A tyrosine near the end of a helix marked the middle of this site on Gp65, from Burkholderia. A tryptophan sat beside it, and two acidic residues lay earlier along the same helix.

Target sequence: MSEIACIELSSVPEPLRAIAASRVDDVSGDRLVAFTGCPVIGREADHGEIEFSFPRGVDLRESFIDWMLYWGIPFRVFM

Starting antibody Fv: VH: QVQLVQSGAEVKKPGSSVKVSCKASGGTYDMYAIHWVRQAPGQGLEWIGRIVPVLDSANYNQKFKGRATITADKSTSTAYMELSSLRSEDTAVYYCARMESKGGYPTVYWGQGTLVTVSS VL: QIQLTQSPSSLSASVGDRVTITCSASSSVIPPYWYQQKPGKAPKAWIYYTSSLVSGVPSRFSGSGSGTDYTLTISSLQPEDFATYYCQQGYKPPWTFGGGTKVEIK

Computed backbone of the complex, before any changes:
Amino acid sequence: MSEIACIELSSVPEPLRAIAASRVDDVSGDRLVAFTGCPVIGREADHGEIEFSFPRGVDLRESFIDWMLYWGIPFRVFM
Amino acid sequence: QVQLVQSGAEVKKPGSSVKVSCKASGGTYDMYAIHWVRQAPGQGLEWIGRIVPVLDSANYNQKFKGRATITADKSTSTAYMELSSLRSEDTAVYYCARMESKGGYPTVYWGQGTLVTVSS
Amino acid sequence: QIQLTQSPSSLSASVGDRVTITCSASSSVIPPYWYQQKPGKAPKAWIYYTSSLVSGVPSRFSGSGSGTDYTLTISSLQPEDFATYYCQQGYKPPWTFGGGTKVEIK
């Protein structure tokens, strides 16, 4: 499954944004973003968005969905 | 503003099943979850599971796996929780709760609760 | 699963008193929610993430904590604060709730 979740960075609660870790991936050049408690690494996209590749494992996928719901982060899903 | 209305109280015998409904009104909505939580008389709150209807994605408390089934009908904005093999300790008020993602904070709407009494 | 232990299970206090309720997690959690529940009613979200008040919640309520230890404080107890308060974590499924703290007004 190659579903992508997309969020607006501005919709992420300030406590999470303030302590998010980021670094540039040496191979792709993408800025990768790690949020506290999120089981999936995001990548910065255009216009203030963060994209996440949905995990293939059921447990990680559900944990990621629950992380977004817990923090009230709106998300959309596309292929 | 979302309102959740649950089905009415039920009296059940041990070994039977119950199916509680939770109908939402007043919302057009993004990705949301419907959680089911129960409360036995004089006791605290216990999570049963949740569904994200858009993703057809349900997750359950391990305690209820095999007995609980959570489903949703998006066309009627109604979620369902079915609990089988009922026992007296399943007597509780069953709540649905809708968790919506709204820019930077969660919003949670609760149904009024459904009393399910299991007695012989 | 993560267990939440609330303390005390009940308390009785006078109007104007400062009341503190604690919630201890069996392992580190992301900031818990707090709910207020009055008899015969559904729970209401009260505080989200450790310290953020839900709209309409009086400013006499506050929350704090980190790691495994969290508190809800009512700075000056009012008669309408009579209720049971629950902490809740949803960081790691299943959702788990504290056992609740019943606050009674003397």

The structures, and whether each substitution helped or hurt binding, were computed and never checked by experiment. Numbering runs sequentially along each chain. Antibody residues are marked VH or VL, and unmarked ones, such as that central Tyr70, belong to the target.

## Trial 1: VH 59

The first substitution was VH asparagine 59 to arginine, in CDR-H2, where the asparagine had only grazed Glu62 and Asp66. The variant scored above the start and became the working design. Arginine formed a salt bridge with Asp66, a plausible benefit of bringing positive charge to an acidic surface. The pose also shifted, however, and CDR-H3 gained hydrogen bonds to the backbone of Ser10, Ser11 and Gly72, so the bridge may not have been the cause.

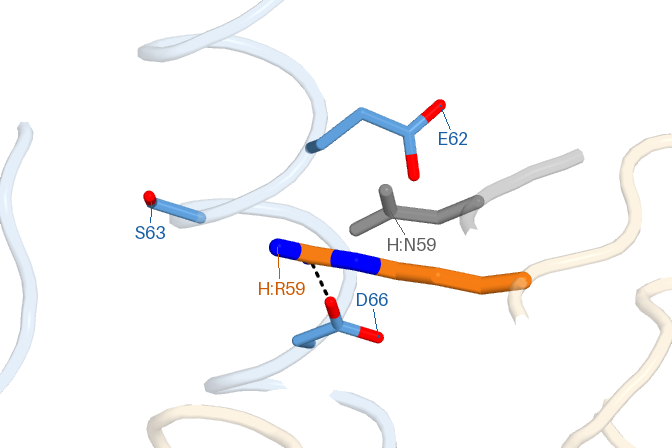
VH asparagine 59 to arginine near Glu62 and Asp66, with the old side chain gray, the new one orange and target residues blue. Throughout, dashed lines are the polar contacts of just the one model drawn; some don't hold up in repeat predictions, and the text doesn't count them.

## Trial 2: VH 59 and VL 91

This trial paired VH arginine 59 to lysine, at the Asp66 bridge, with VL tyrosine 91 to isoleucine, where CDR-L3 met Gly37, Trp67 and Tyr70. Predicted binding was about the same, and neither was kept. Lysine bridged both Glu62 and Asp66, while isoleucine retained the two aromatic neighbors, suggesting that each preserved enough of the old chemistry.

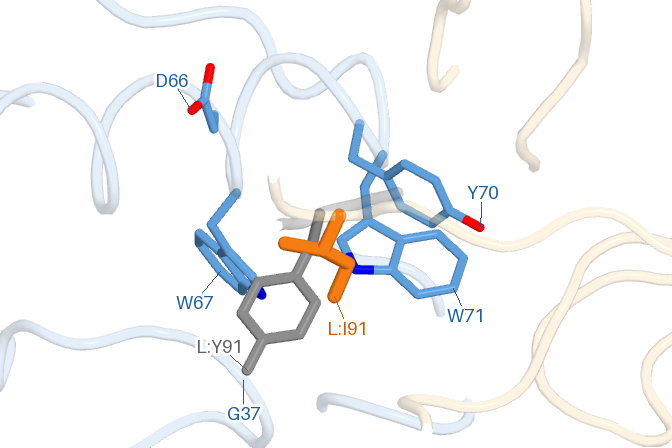
VL tyrosine 91 to isoleucine, with Gly37, Trp67 and Tyr70.

## Trial 3: VL 32

VL proline 32 to lysine changed a CDR-L1 residue that lightly brushed Tyr70. It scored below the working design. Lysine lay against Tyr70, but the pose moved and the three CDR-H3 hydrogen bonds from trial 1 disappeared. Proline's rigid ring may have mattered mainly for loop shape.

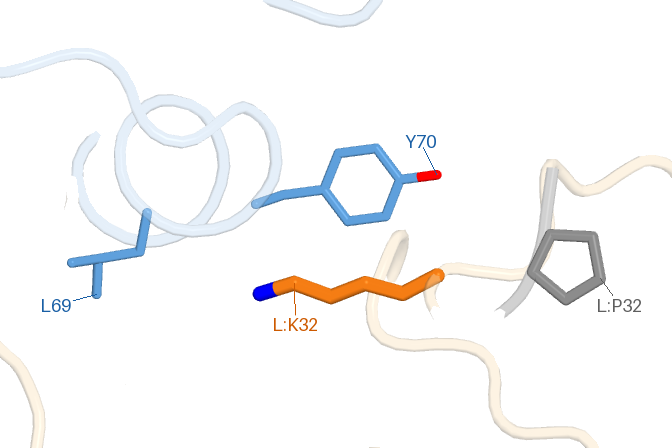
VL proline 32 to lysine near Leu69 and Tyr70, with the old binder overlaid on the new pose.

## Trial 4: VH 104 and 106

In CDR-H3, VH glycine 104 to isoleucine accompanied VH proline 106 to phenylalanine. The glycine had shared a backbone hydrogen bond with Ser10, and the proline had rested on Pro13. Predicted binding was weaker. Neither new residue held a steady contact, and VH Ser101 lost its bonds to Ser11 and Gly72. The bulkier pair probably unseated the loop.

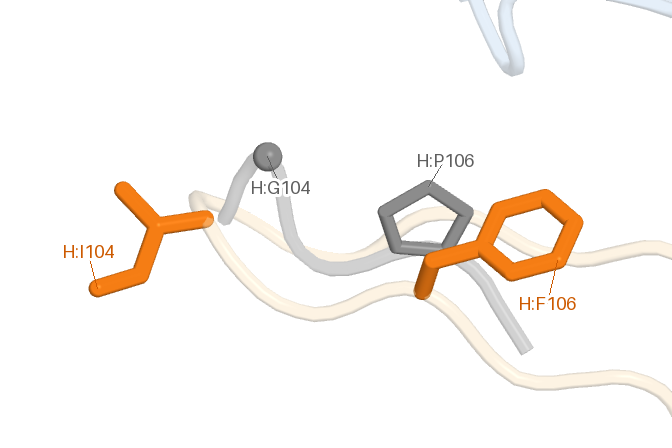
VH glycine 104 to isoleucine and VH proline 106 to phenylalanine, with the old binder overlaid on the new pose and no target residue near enough to draw.

## Trial 5: VL 30, 91 and 93

Three VL substitutions came together: isoleucine 30 to phenylalanine, tyrosine 91 to glutamine and proline 93 to serine. The isoleucine had touched Gly37 and Trp71, the tyrosine Gly37, Trp67 and Tyr70, and the proline Asp66. The combination scored above the working design, and all three were carried forward. Phenylalanine, in CDR-L1, settled against Gly37, Trp67 and Tyr70, while the two polar residues made no lasting contact. Aromatic packing was a possible reason, although no substitution was isolated.

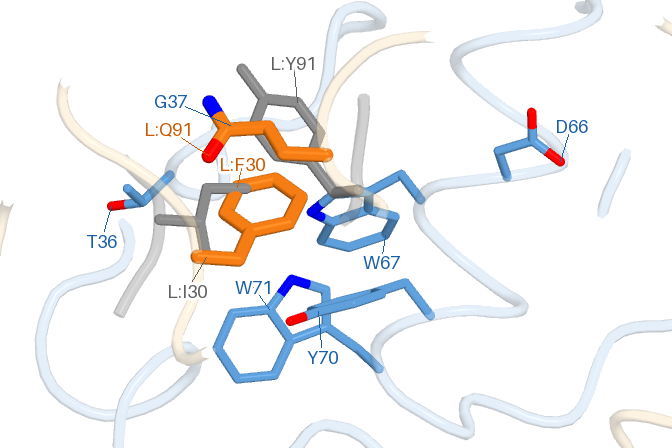
VL isoleucine 30 to phenylalanine and VL tyrosine 91 to glutamine, with Gly37, Trp67, Tyr70 and Trp71.

## Trial 6: VH 31 and 59, VL 30

VH methionine 31 to tyrosine, where CDR-H1 touched Phe75, joined two reversions: VH arginine 59 to asparagine, at Glu62 and Asp66, and VL phenylalanine 30 to isoleucine, at Gly37, Trp67 and Tyr70. Predicted binding was far weaker. Tyrosine extended to Arg76 and Val77, but asparagine replaced the salt bridge with a hydrogen bond, and isoleucine touched only Trp71. Losing charge and aromatic packing together may have been costly.

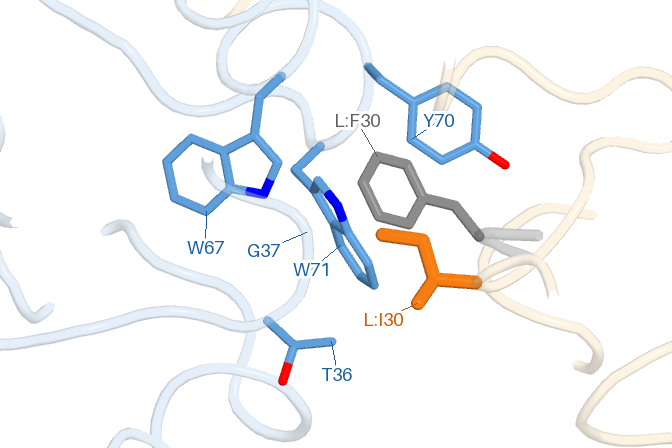
VL phenylalanine 30 to isoleucine near Gly37, Trp67, Tyr70 and Trp71.

## Trial 7: VH 59 and 101

VH arginine 59 to lysine, at the Asp66 bridge, returned alongside VH serine 101 to glutamine. In this working design the serine only skimmed Gly72, Ile73 and Pro74. The pair scored far below it. Lysine kept the bridge and glutamine bonded to the backbone of Ser11 and Gly72, so the contacts did not explain the drop. Lysine's tolerance in trial 2 cast suspicion on glutamine without isolating it.

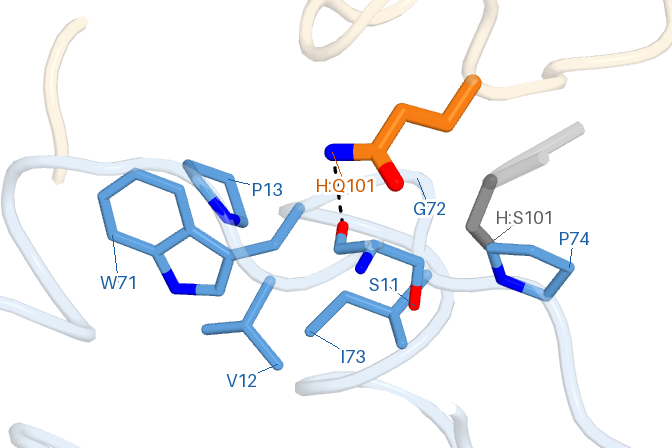
VH serine 101 to glutamine near Ser11 and Gly72, with the old binder overlaid on the new pose.

## Trial 8: VL 49

VL tyrosine 49 to isoleucine replaced a CDR-L2 ring that leaned on Trp71. The result was weaker predicted binding. Isoleucine touched Pro13, Pro15, Leu16 and Trp71, but VL Pro31 lost its backbone bond to Tyr70 and its packing against Trp71. The branched side chain may have disturbed the neighboring loop's fit.

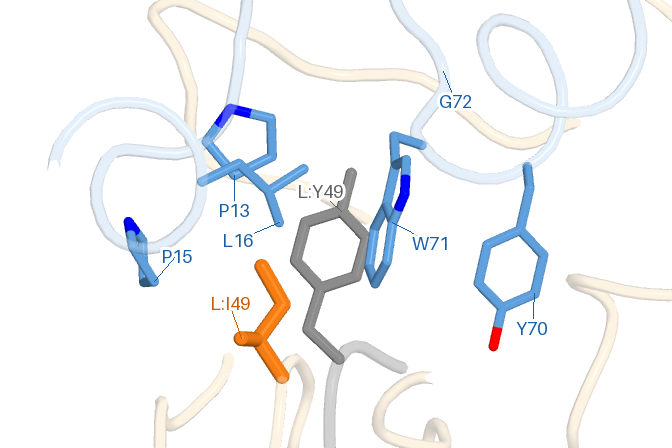
VL tyrosine 49 to isoleucine among Pro13, Pro15, Leu16 and Trp71.

## Trial 9: VH 33 and VL 91

VH alanine 33 to glycine removed a methyl group lying against Leu69, and VL glutamine 91 to tyrosine replaced a residue with no stable contact. Predicted binding was stronger, and both entered the working design. The new residues only brushed Leu69 and Tyr70, respectively, but VH Met31 gained a backbone bond with Phe75 and VH Leu55 reached Phe54. The pair's benefit may therefore have been indirect, through better seating of the VH loops.

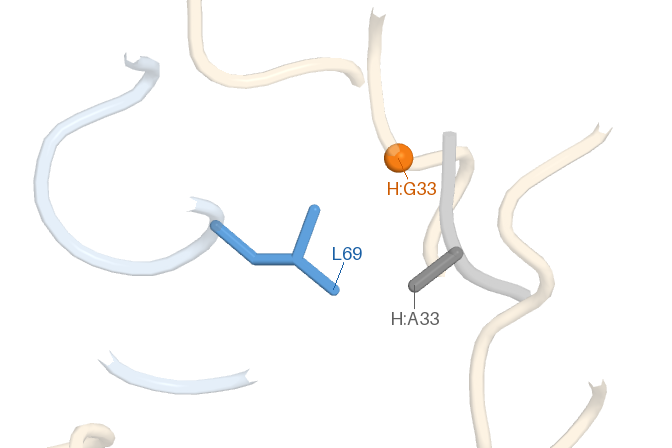
VH alanine 33 to glycine beside Leu69.

## Trial 10: VH 104 and VL 91

VH glycine 104 to alanine, at the Ser10 bond, was combined with VL tyrosine 91 to tryptophan, at the edge of Tyr70. This variant scored below the working design. Tryptophan met Gly37, while alanine lost the bond and made only faint contacts from Ser10 to Arg17. Even a methyl group may have been too much there, though tryptophan could also have contributed.

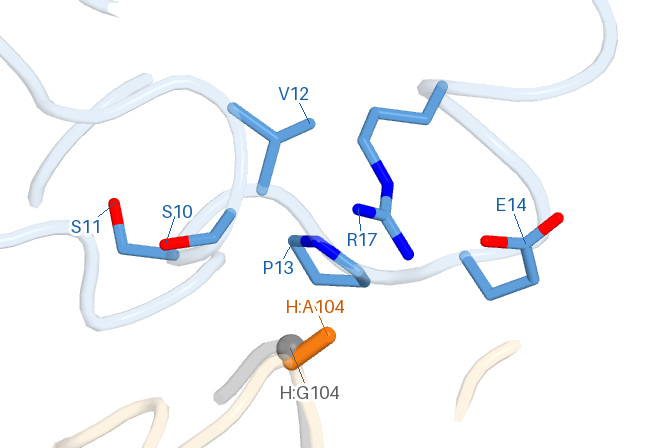
VH glycine 104 to alanine, with Ser10 through Glu14 and Arg17.

## Trial 11: VH 104

VH glycine 104 to valine changed the partner of Ser10 alone. Predicted binding weakened. Valine's backbone bonded to Glu14 instead, and VH Gly103 bonded to Arg17. Glycine allows close approaches and backbone angles that valine resists, so the loop probably adopted a less favorable position.

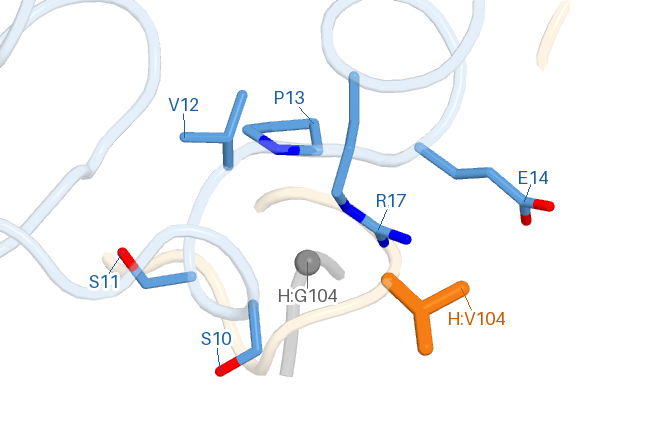
VH glycine 104 to valine near Ser10, Glu14 and Arg17.

## Trial 12: VH 32, VL 30 and 32

The substitutions were VH tyrosine 32 to aspartate, VL phenylalanine 30 to proline and VL proline 32 to leucine. The tyrosine had covered Pro74, the phenylalanine had spanned Thr36, Gly37 and Tyr70, and the proline had grazed Tyr70. Together they scored far below the working design. All three replacements made only marginal contact, and VH Met31 lost its Phe75 bond. Removing two aromatic rings while relocating a proline likely harmed both packing and loop shape.

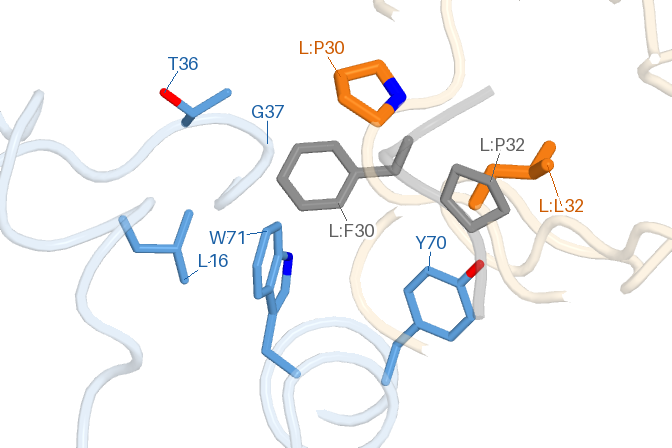
VL phenylalanine 30 to proline and VL proline 32 to leucine, with Thr36, Gly37, Tyr70 and Trp71.

## Trial 13: VL 30

VL phenylalanine 30 to arginine exchanged the ring on Thr36, Gly37 and Tyr70 for a long, charged side chain. Predicted binding hardly moved, and phenylalanine stayed. Arginine hydrogen-bonded to the Gly37 backbone, and VH Arg59 added a bridge to Glu62, perhaps offsetting the lost packing.

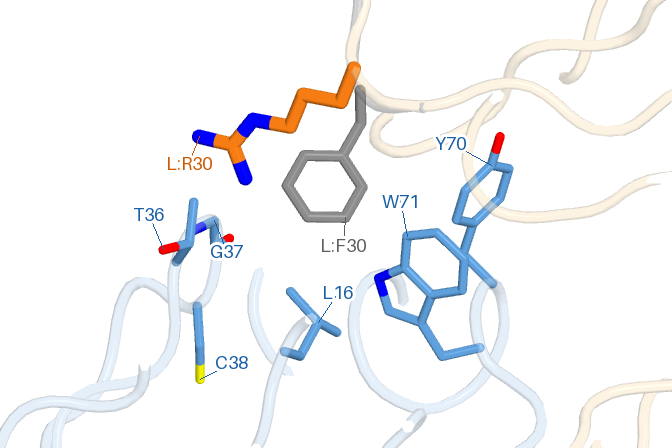
VL phenylalanine 30 to arginine near Thr36, Gly37 and Tyr70.

## Trial 14: VH 31, VL 30 and 91

VH methionine 31 to tyrosine came with VL phenylalanine 30 to isoleucine and VL tyrosine 91 to glutamine. The methionine had lain along Pro74 to Arg76, the phenylalanine on Thr36, Gly37 and Tyr70, and the tyrosine just beside Tyr70. The variant scored about level and was not adopted. The new tyrosine bonded to the Val77 backbone, isoleucine touched Tyr70 and Trp71, and glutamine found no steady partner. Two of these substitutions had appeared in trial 6, so that large loss apparently depended on context.

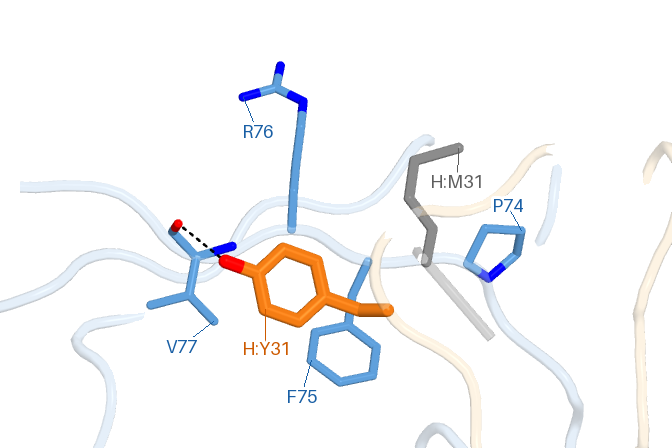
VH methionine 31 to tyrosine along Pro74, Phe75, Arg76 and Val77.

## Trial 15: VH 59

VH arginine 59 to asparagine reverted the residue that touched Glu62 and bridged Asp66. Predicted binding was essentially unchanged, and arginine was retained. Asparagine scarcely reached either acid, so the contacts did not explain the tie. Substitutions adopted since trial 1 may have made the bridge dispensable.

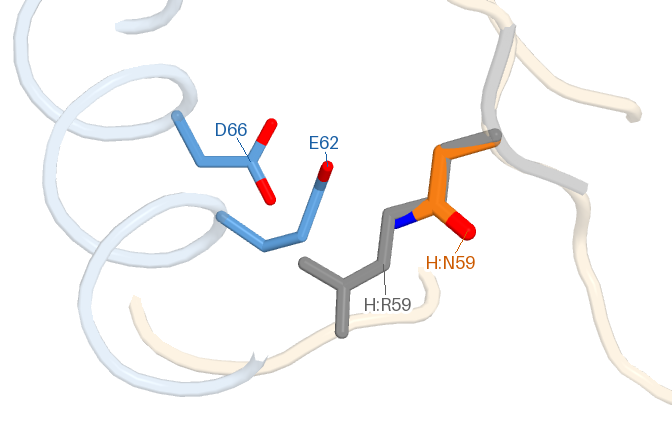
VH arginine 59 to asparagine beside Glu62 and Asp66.

## Trial 16: VH 104

VH glycine 104 to glutamate placed an acid at the residue bonded to Ser10. It scored below the working design. Glutamate lost that bond and only skirted Pro13, Glu14 and Pro15. Repulsion from Glu14 was possible, but uncharged valine had also weakened predicted binding, making the loss of glycine the simpler explanation.

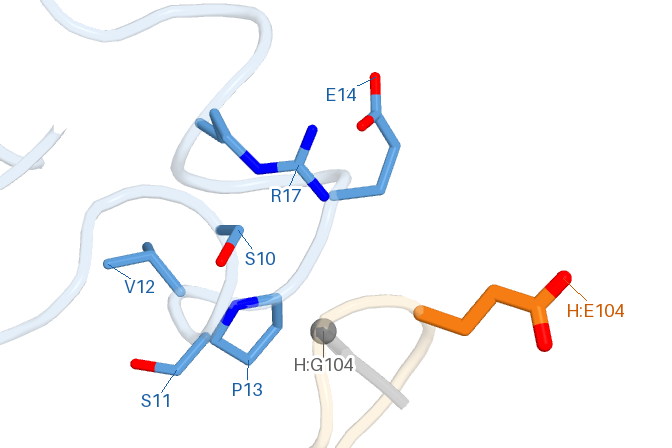
VH glycine 104 to glutamate near Ser10, Pro13 and Glu14.

## What the predictions favored

The best design came from trial 9 and scored far above the start. It carried VH alanine 33 to glycine, VH asparagine 59 to arginine, VL isoleucine 30 to phenylalanine and VL proline 93 to serine.

Final design: VH: QVQLVQSGAEVKKPGSSVKVSCKASGGTYDMYGIHWVRQAPGQGLEWIGRIVPVLDSARYNQKFKGRATITADKSTSTAYMELSSLRSEDTAVYYCARMESKGGYPTVYWGQGTLVTVSS VL: QIQLTQSPSSLSASVGDRVTITCSASSSVFPPYWYQQKPGKAPKAWIYYTSSLVSGVPSRFSGSGSGTDYTLTISSLQPEDFATYYCQQGYKSPWTFGGGTKVEIK

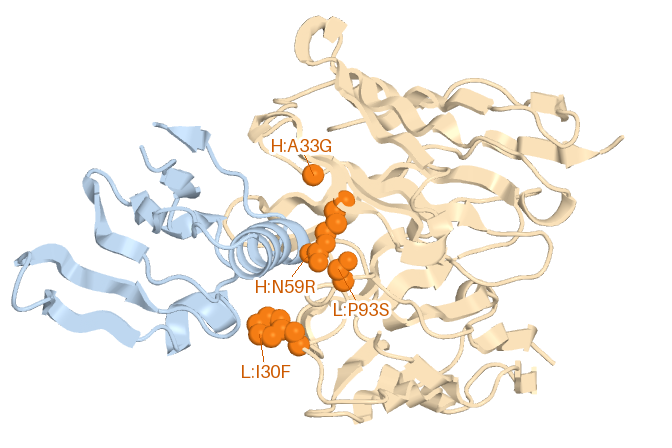
The final complex, with the target pale blue, the binder pale orange and side chains that differ from the start as orange spheres.

Around Tyr70 and Trp71, the predictions favored rings: VL Phe30, Pro31, Tyr33 and Tyr49, although arginine served about equally at VL 30. Hydrophobic VH Met31, Val52, Val54 and Leu55 covered Phe75, with VH Tyr32 on Pro74. Positive VH Arg50 and Arg59 faced Glu62 and Asp66, though the second arginine was ultimately replaceable. Several of these positions were never varied, so their roles rested on modelled contacts alone.

Near Ser10 and Ser11, the predictions favored a compact CDR-H3, with glycine at VH 104 and, less certainly, serine at VH 101. They argued against adding a side chain at VH 104, trading VL Tyr49 for isoleucine or replacing VL Pro32, even when the new residue touched more of the target.